# Mutating an antibody Fv against an ArsR/SmtB regulator

The starting design is an antibody Fv that sits with both chains against a metalloregulator ArsR/SmtB family transcription factor from an unclassified Microbacterium.

Target: MTTGMAEVFRALAHEDRLAMLEHLRGARRGQAGVLELAEASDISRFAASHHLGVLRTAGLIVMSKQSHRHLHRVDGTALRAIEDWAYRFDPQENAAHTA

Starting design: VH: EVQLVQSGAEVKKPGASVKVSCKASGYTFTRHSIYWVRQAPGQGLEWIGEIDSADGNTNFNEKFKSRATLTVDTSTSTAYLELSSLRSEDTAVYYCARIGKESYWGQGTLVTVSS VL: DIQMTQSPSSLSASVGDRVTITCKASQNVDTILAWFQQKPGKAPKGLIRSASKLYSGVPSRFSGSGSGTDFTLTISSLQPEDFATYYCQQSDSLPATFGQGTKVEIK

Predicted complex (target, then binder):
């Protein structure tokens, strides 16, 4: 289920989706439901649900069911792919390899 | 300033329908949903449902789903509740609200159903 | 549907008293619990969201606590303007449901 890097960047290019990811980073046990995430971005649960779908399709979050709740958590796999890609352009990394 | 302004009081007979409006101002209408809540005289609050102001998707309390219709008109930033097949127990004050990180309520609309 | 039960149904207290209202959910609602204040003839007003976070403009004498099934609203020093009915509401599971209300009367 590898999502293309352009899709990941498109999913990240929205302030509401960035706010949801930041909230999940600080959330208790690293997870939250749609209403908590809607609140973090100051939007409706309908808009939040749409954004969560975009993030899930891009592989940036995973959803699990706990009782009646759909809980969302950051999936670092897609983020590590971006980090690895960006790191290849880092002069500090090239210097460290030759040192 | 955020405001939700509702239509005026209504008197209806059993079996009729009523349509209550809720005009929103002071915020981006399509970023938020509108909740509908009612309160019968001397009673508590009862959630009817909610509607997405962007595309009209809804969630209903199952109790009302067969008789209630929620709509929005984004060009006028107005939400509507229509309740059909009215009964005397539908006599209540009907509120619209935008609830989330902030809480804003309309002034309420009294609907009286009597023969 | 998740049933919300408030205690007490009513109370009388003096200005300056500490008032505590409890709300019990029939199922775990995590922290997705709000408190509302309603004065006679007026629309409800949001006090607390997410169990413990005050809405903007709400006096600091109001506080909320709890998670799961047991929640508390506290007024640390009751004021004359706090005469009202208070409702808890869960929105973790649809339909959103309110408690039956707690009427607070000033002696």
């Amino acid at each position: 289920m590898t999502t293309g890097m352009a899709e990941v960047f498109r999913a990240l290019a929205h302030e509401d989706r960035l706010a949801m990811l930041e909230h999940l980073r600080g959330a208790r046990r690293g997870q939250a439901g749609v209403l908590e995430l809607a609140e973090a971005s100051d939007i409706s649960r309908f808009a939040a649900s749409h954004h969560l779908g975009v993030l899930r399709t891009a592989g940036l979050i995973v959803m699990s069911k706990q009782s009646h709740r759909h809980l969302h958590r950051v999936d670092g796999t897609a983020l590590r792919a971006i980090e690895d890609w960006a790191y290849r352009f880092d002069p500090q990394e090239n210097a460290a390899h030759t040192a | 300033e955020v405001q939700l302004v509702q239509s005026g009081a209504e008197v209806k007979k059993p079996g009729a329908s009523v349509k209550v409006s809720c005009k929103a101002s002071g915020y981006t209408f399509t970023r938020h949903s509108i909740y509908w809540v009612r309160q019968a005289p001397g009673q508590g609050l009862e959630w009817i449902g909610e509607i997405d102001s962007a595309d009209g998707n809804t969630n209903f309390n199952e109790k009302f789903k067969s008789r209630a219709t929620l709509t929005v008109d984004t060009s006028t930033s107005t939400a509507y509740l229509e309740l059909s097949s009215l009964r005397s127990e539908d006599t209540a004050v009907y509120y619209c609200a935008r609830i989330g990180k902030e809480s804003y309520w309309g002034q309420g609309t009294l609907v009286t159903v009597s023969s | 549907d998740i049933q919300m039960t408030q205690s007490p149904s009513s109370l009388s207290a003096s200005v300056g008293d500490r008032v505590t209202i409890t709300c019990k959910a029939s199922q775990n609602v995590d922290t997705i619990l709000a408190w509302f204040q309603q004065k006679p003839g007026k629309a409800p007003k949001g006090l607390i969201r997410s169990a413990s976070k005050l809405y903007s403009g709400v006096p600091s004498r109001f506080s909320g606590s709890g998670s799961g099934t047991d929640f508390t609203l506290t007024i640390s020093s009751l004021q004359p303007e706090d005469f009202a009915t208070y409702y808890c509401q869960q929105s973790d599971s649809l339909p959103a449901t309110f408690g039956q209300g707690t009427k607070v009367e000033i002696k």

Binder residues carry H: (heavy) or L: (light) and are numbered sequentially along each chain; target residues have no prefix. All structures are computed, and every effect on binding is a model's judgment of the interface, never a measurement.

On the heavy side, H:R31 forms a salt bridge with D16 and hydrogen bonds to the backbone of S41, D42 and S44. H:H32 and H:K101 also meet D42. H:S33, H:E50, H:D52, H:N57 and H:N59 surround F46, with H:E50 also pairing with R45. On the light side, L:I32 rests on L35, L:R49 and L:S50 hold E39, and L:N28 and L:D92 reach H68 and R69 between them.

Each trial is compared with the reference, the best design so far, which is initially the starting design.

## Trial 1: H:G100L/L:K53R

What comes of a leucine in CDR-H3 and an arginine in CDR-L2?

The pair scores level with the reference and is not kept. H:L100 lies against A38 and E39, where glycine only grazed E39, while L:R53 loses the lysine's faint touch on E39. L:D30 gains a salt bridge with R28, but H:H32 loses its hydrogen bond to the D42 backbone. The gains and losses may cancel.

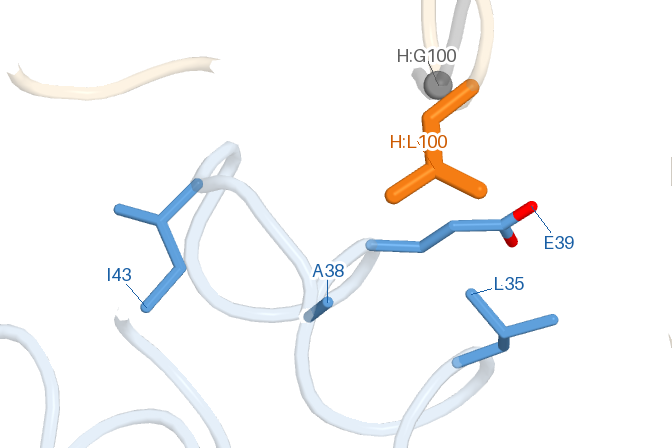
H:G100L beside L35, A38, E39 and I43, with the old side chain gray, the new one orange and target residues blue. These views use one predicted model apiece and draw its polar contacts as dashes; the description keeps to bonds found in a majority of the models.

## Trial 2: H:H32Y/L:D92Y

How does the design fare with tyrosines in CDR-H1 and CDR-L3?

It scores below the reference, which stays. The binder takes a different pose, with H:Y32 against E15 instead of D42. L:Y92 meets L35 and R45, giving up the aspartate's hydrogen bond to H68 and salt bridge with R69. The new contacts apparently fail to replace these polar anchors.

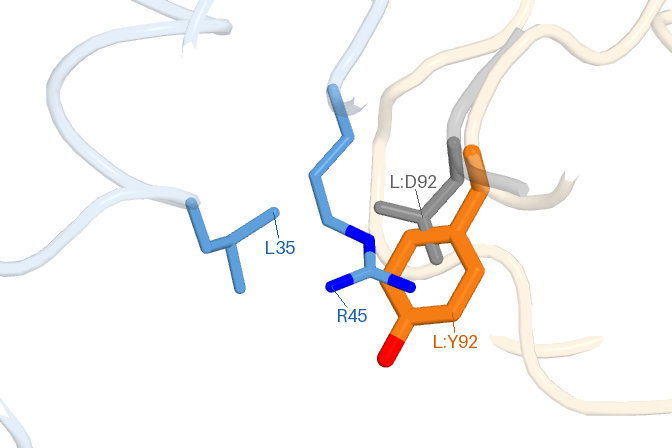
L:D92Y with L35 and R45, the old binder laid onto the new pose.

## Trial 3: L:V29E/L:L94V

What happens when CDR-L1 gains an acid and CDR-L3 a shorter hydrophobic residue?

The score is essentially unchanged, and neither mutation is carried forward. L:V29 only brushed R69, and the glutamate finds no lasting partner. L:V94 skims R45 as the leucine did. L:N28 trades its hydrogen bonds to R69 for one to H68. Both mutated positions are peripheral here, which may explain the tolerance.

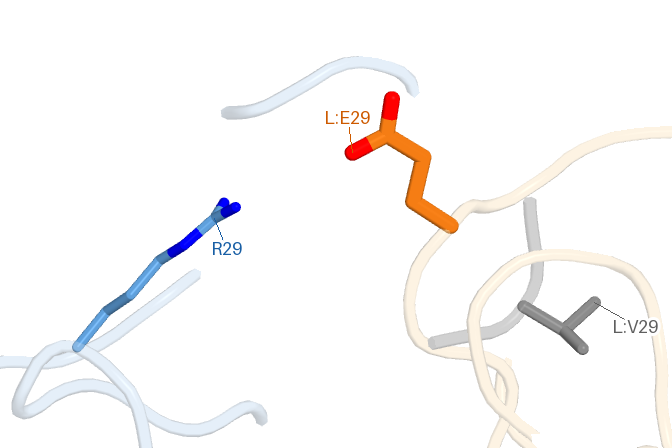
L:V29E with target R29, the old binder laid onto the new pose.

## Trial 4: H:D52N/L:D92T

What if aspartates in CDR-H2 and CDR-L3 both become neutral?

This version falls below the reference and is dropped. The pose changes, and H:N52 leaves F46 for glancing contact with H14, D16 and H51. L:T92 hydrogen-bonds to R45 through its backbone but no longer holds H68 or R69. Losing the charge opposite R69 is a plausible cost, though either mutation could be responsible.

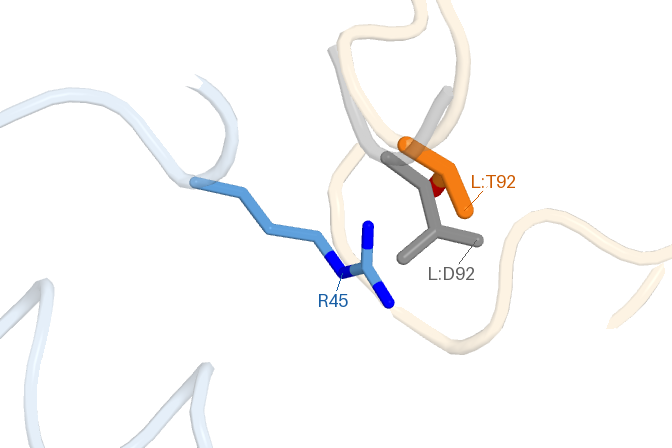
L:D92T with R45, the old binder laid onto the new pose.

## Trial 5: H:R31G/H:H32Y

Where does a glycine followed by a tyrosine in CDR-H1 leave the design?

It scores below the reference, so the original residues remain. In a different pose, the H:G31 backbone bonds to H14 and E15, and H:Y32 lies on E15. The arginine's salt bridge with D16 is gone, along with both residues' bonds to the backbone around D42. That network probably helps set the binder's position.

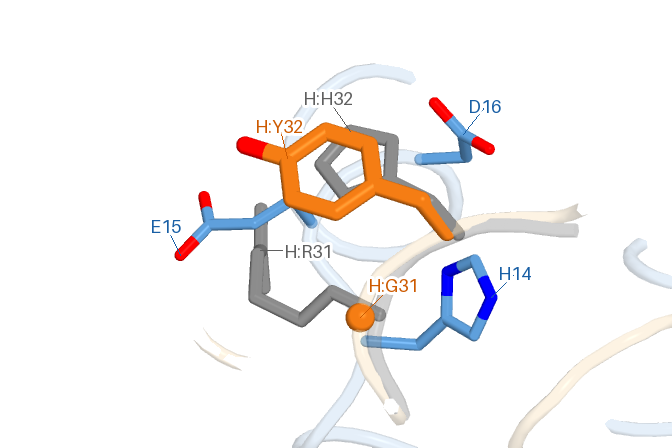
H:R31G/H:H32Y with H14, E15 and D16, the old binder laid onto the new pose.

## Trial 6: H:R31K/H:H32Y

And with lysine ahead of the same tyrosine?

The result is far below the reference and is discarded. No reliable placement emerges, so there are no new contacts to interpret. Lysine keeps the charge but lacks arginine's broad hydrogen-bonding group. Charge alone seems insufficient, at least beside H:Y32, although that does not explain why lysine fares worse than glycine.

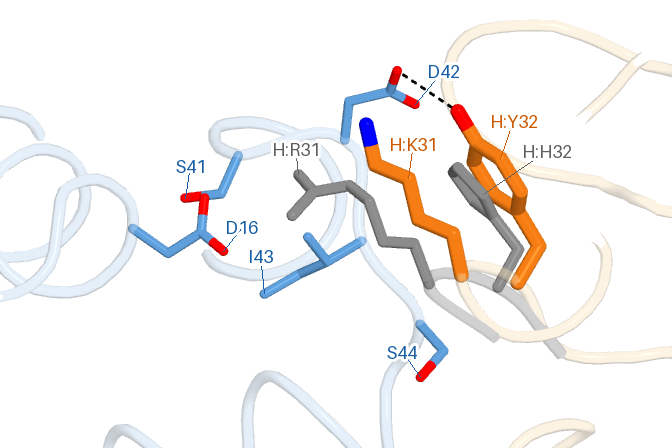
H:R31K/H:H32Y with D16, S41, D42, I43 and S44.

## Trial 7: H:F29I/H:K101R

How do two conservative changes, in CDR-H1 and CDR-H3, turn out?

Together they score below the reference and are set aside. H:R101 keeps the lysine's contact with D42 and adds a hydrogen bond to the A40 backbone; neither residue at H:29 steadily meets the target. The pose shifts, however, separating H:R31 from the D42 backbone and H:S33 from F46, and breaking the H:E50 salt bridge with R45. These losses likely outweigh the new bond.

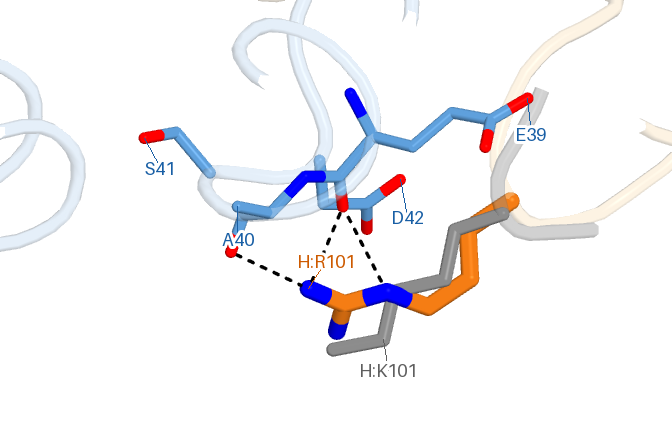
H:K101R with E39, A40, S41 and D42.

## Trial 8: H:T58W/L:Q27I

What is the effect of more hydrophobic residues in CDR-H2 and CDR-L1?

The design ties with the reference, which is retained. H:W58 only grazes F46, as threonine did. L:I27 brushes H68, where glutamine had no steady contact, and H:N57 comes off F46. Neither new side chain settles against the target, so the added hydrophobic surface seems to go unused.

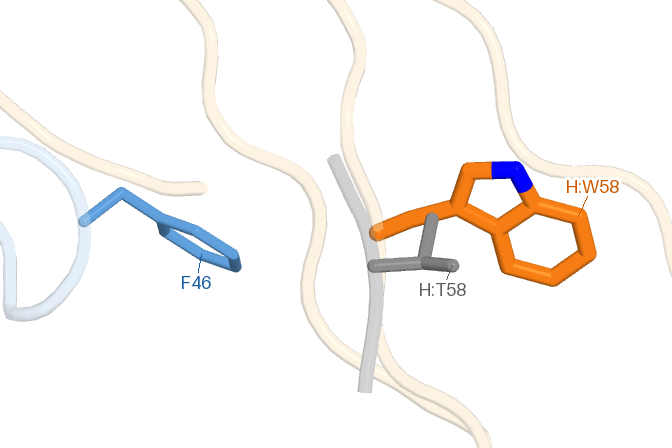
H:T58W with F46.

## Trial 9: H:D55K/L:I32G

What follows from reversing a charge in CDR-H2 and removing a side chain in CDR-L1?

The pair scores above the reference and takes its place. H:55 has no steady target contact before or after, and L:G32 keeps only a trace of the isoleucine's contact with L35. L:N28 switches from R69 to H68, and L:S93 also bonds to H68. Meanwhile, H:H32 loses its bond to the D42 backbone and L:D30 nears the like-charged E36. Glycine may let the light loops resettle, but the contacts do not clearly explain the gain.

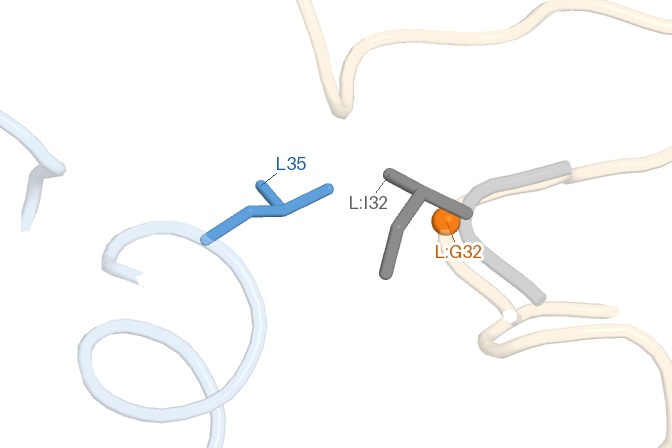
L:I32G with L35.

## Trial 10: H:N59K/L:S91L

How does this reference respond to a lysine in CDR-H2 and a leucine in CDR-L3?

The score rises above it, and both mutations carry forward. H:K59 lies against F46 as asparagine did. L:L91 keeps the serine's backbone hydrogen bond to R45 and adds contact with L35. L:D92 gains a backbone bond to R45, while L:R49 fits less closely against E39 and L:S93 loses its bond to H68. Leucine against leucine is an attractive explanation, but it is not tested alone.

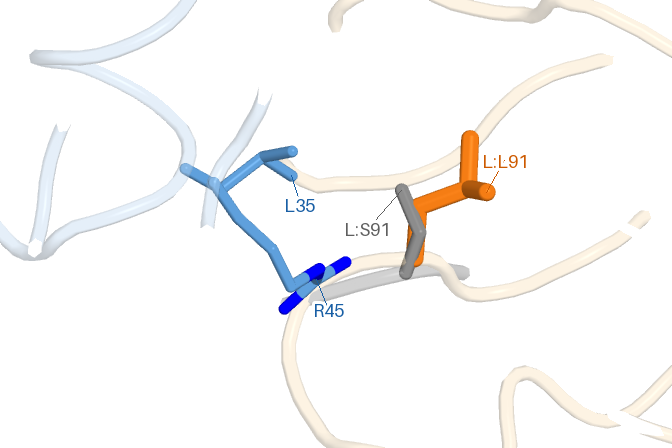
L:S91L with L35 and R45.

## Trial 11: H:K59L/L:D30Y

What if charged residues in CDR-H2 and CDR-L1 give way to leucine and tyrosine?

The variant lands below the reference and is not adopted. H:L59 keeps F46 and adds R45. L:Y30 still touches R69 and removes the repulsion near E36, but it sacrifices the aspartate's salt bridge with R69. L:L91 also loses L35 and R45, and L:Q27 its bond to H68. These losses seem to outweigh the gains, which include a hydrogen bond from H:Y35 to R45.

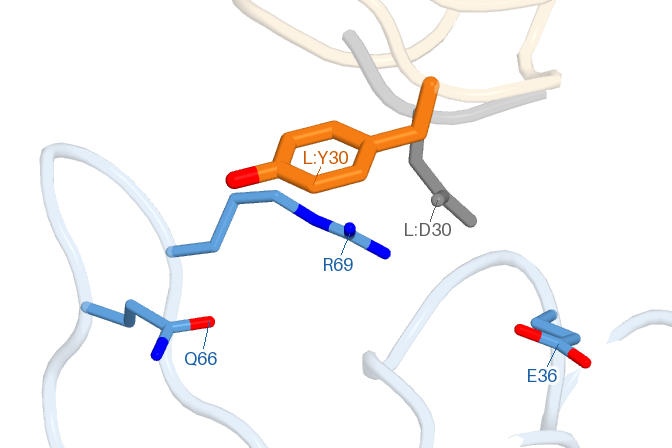
L:D30Y with E36, Q66 and R69.

## Trial 12: H:H32F/L:S93R

What do a phenylalanine in CDR-H1 and an arginine in CDR-L3 do?

They score far below the reference, which stands. H:F32 keeps D42 and adds I43. L:R93 hydrogen-bonds to H68, which serine only skimmed, but brings positive charge close to R69. L:Q27 and L:N28 lose their bonds to H68, and L:D92 its bond to R45. Repulsion may unsettle the light loops, although the phenylalanine could share the blame.

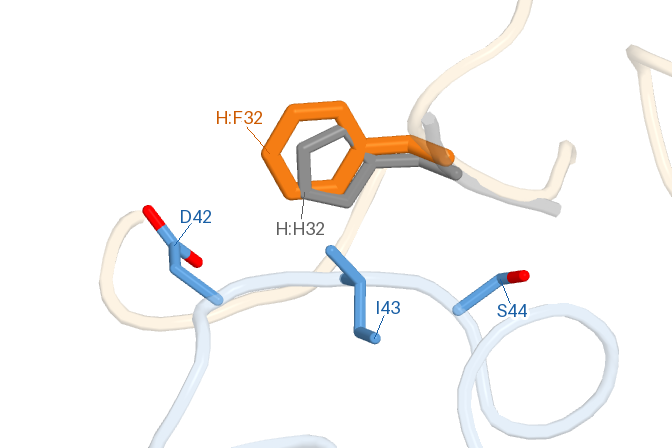
H:H32F with D42, I43 and S44.

## Trial 13: H:E50G/H:R98K

What is the outcome of a glycine in CDR-H2 with a lysine in CDR-H3?

This pair scores below the reference and is left behind. H:G50 cannot form the glutamate's salt bridge with R45 and hardly reaches F46. H:N57 also leaves F46, though L:L94 moves against it. H:K98 loses what was only a faint contact with D42, so stripping the side chain from H:50 looks the likelier cause.

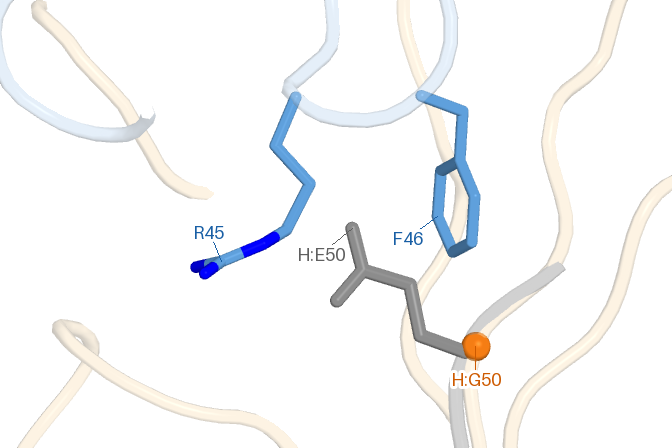
H:E50G with R45 and F46.

## Trial 14: H:Y35S/L:S93T

How do a serine in CDR-H1 and a threonine in CDR-L3 compare?

They score above the reference, and this design becomes the new one. L:T93 rests against H68, where serine made only passing contact with H68 and R45. Threonine's extra methyl group may improve the fit without adding charge. H:35 has no steady target contact in either form, so any contribution from it is probably indirect.

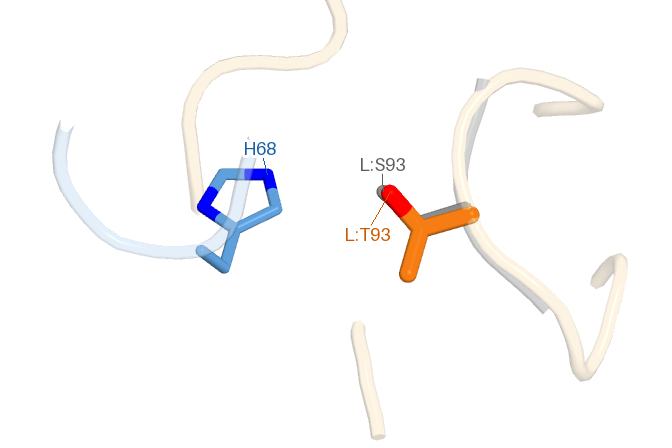
L:S93T with H68.

## Trial 15: H:S33M/L:N28R

What happens with longer side chains in CDR-H1 and CDR-L1?

The score drops far below the reference, and neither is kept. H:M33 extends the serine's contact with F46 to S44 and R45, and L:R28 preserves the backbone bond to H68. H:E50 pairs with R45 and H:D52 bonds to S44, but L:D92 loses its bond to R45 and L:L94 its contact there. Crowding near R45 is possible, though the contacts poorly explain so large a fall.

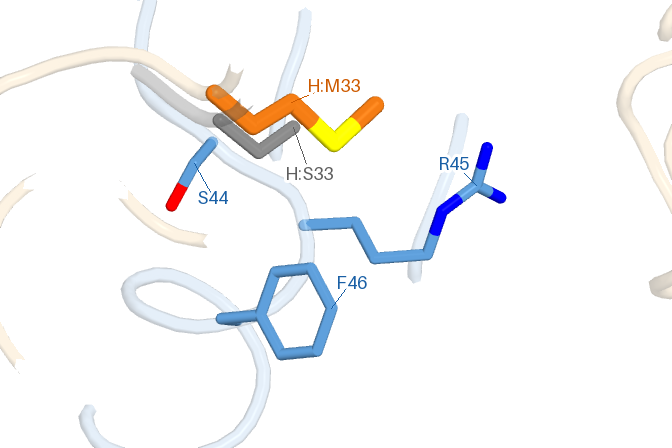
H:S33M with S44, R45 and F46.

## Trial 16: H:D52S/L:T93W

How does the design take a serine in CDR-H2 and a tryptophan in CDR-L3?

It comes in below the reference, which is unchanged. H:S52 still meets F46, L:W93 still meets H68, and L:D92 gains a hydrogen bond to H68. The contacts offer no clear cause. Like arginine, tryptophan may be too large at L:93, or the acid at H:52 may matter, since both of its replacements appear in lower-scoring designs.

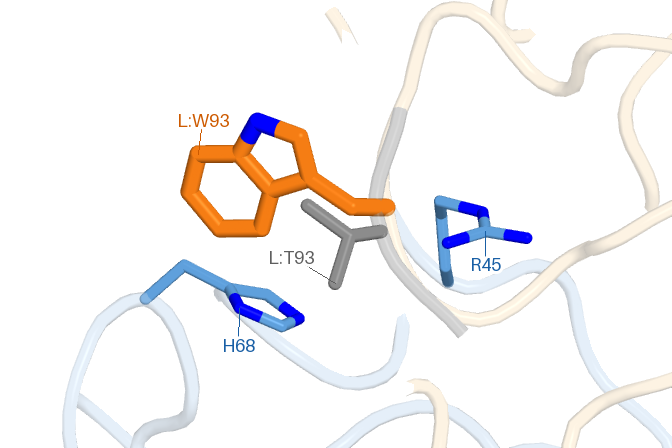
L:T93W with R45 and H68.

## Trial 17: L:S50G/L:D92S

What comes of trimming side chains in CDR-L2 and CDR-L3?

The trimmed design scores below the reference and goes no further. L:G50 loses the serine's hydrogen bond to E39. L:S92 gives up the salt bridge with R69 and the backbone bond to R45, and L:T93 comes off H68. H:H32 regains its bond to the D42 backbone, apparently too little to compensate. As with tyrosine and threonine at L:92, the missing negative charge is a likely contributor.

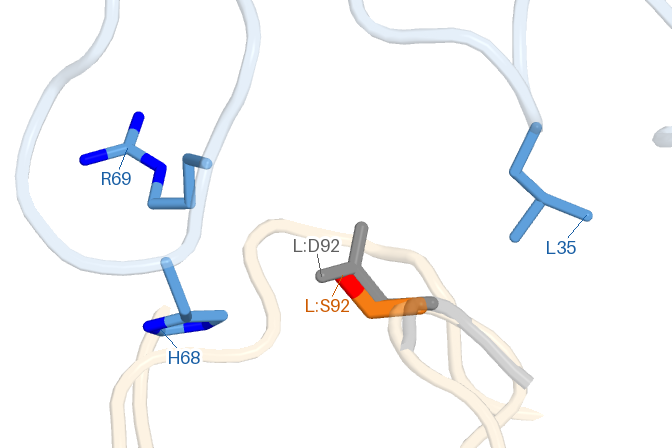
L:D92S with L35, H68 and R69.

## Trial 18: H:H32Q/H:S33N

What is the effect of two neighboring amides in CDR-H1?

They score below the reference and are not taken up. H:Q32 hydrogen-bonds to D42, including its backbone, where histidine simply rested against it. H:N33 keeps F46 and adds S44. H:E50 pairs with R45, H:R98 pairs with D42, and H:D52 bonds to S44. These gains do not account for the decline, a reminder that more polar contacts need not mean stronger predicted binding.

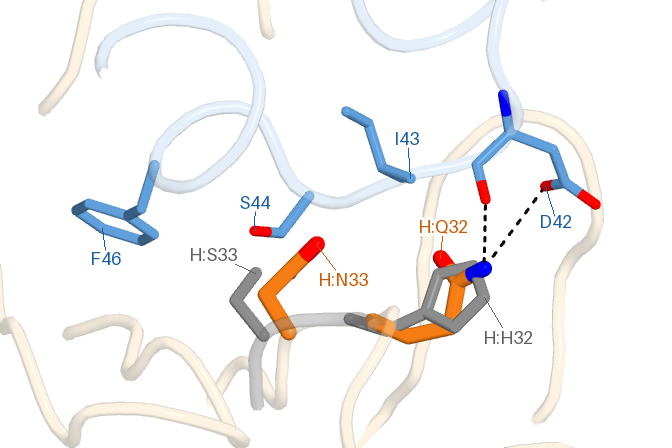
H:H32Q/H:S33N with D42, I43, S44 and F46.

## The final design

The best design is the one from trial 14, combining H:Y35S/H:D55K/H:N59K with L:I32G/L:S91L/L:S93T. It scores far above the starting design, and its interface is confidently predicted.

Final design: VH: EVQLVQSGAEVKKPGASVKVSCKASGYTFTRHSISWVRQAPGQGLEWIGEIDSAKGNTKFNEKFKSRATLTVDTSTSTAYLELSSLRSEDTAVYYCARIGKESYWGQGTLVTVSS VL: DIQMTQSPSSLSASVGDRVTITCKASQNVDTGLAWFQQKPGKAPKGLIRSASKLYSGVPSRFSGSGSGTDFTLTISSLQPEDFATYYCQQLDTLPATFGQGTKVEIK

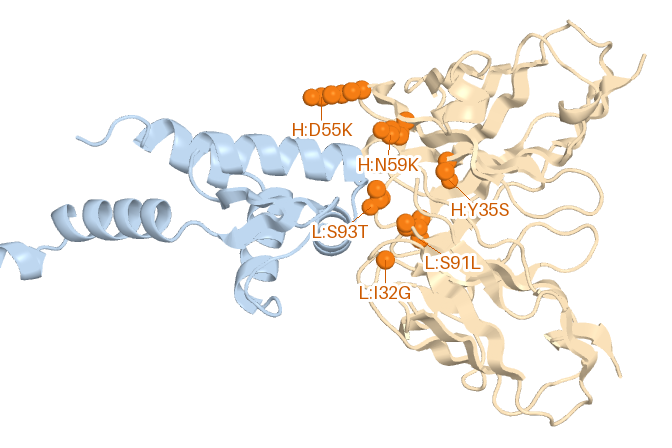
The whole final complex, with the target pale blue, the binder pale orange and side chains that differ from the start as orange spheres.

## What this target wants from a binder

Every mutation was tested with a partner, so preferences at single positions are inferences.

On the heavy side, the predictions favor arginine at H:31, bridging to D16 and bonding to the backbone of the S41 to S44 stretch. They favor histidine at H:32 against D42, since every design with tyrosine, phenylalanine or glutamine there scores lower. Around F46, they favor a small serine at H:33 and the original acids at H:50 and H:52.

On the light side, they favor aspartates at L:30 and L:92 facing R69, with L:R49 and L:S50 supplying a positive charge and a hydroxyl for E39. Leucine at L:91, alongside glycine at L:32, suits the hydrophobic L35, while the backbone at L:91 and L:92 holds R45. H68 appears best served by a compact threonine at L:93, together with hydrogen bonds from L:Q27 and L:N28.

The predictions argue against disrupting CDR-H1, removing the acids opposite R69, placing positive charge beside that arginine at L:93, and enlarging H:33 or going beyond threonine's size at L:93. Added contacts often fail to raise predicted binding, especially when established ones are displaced.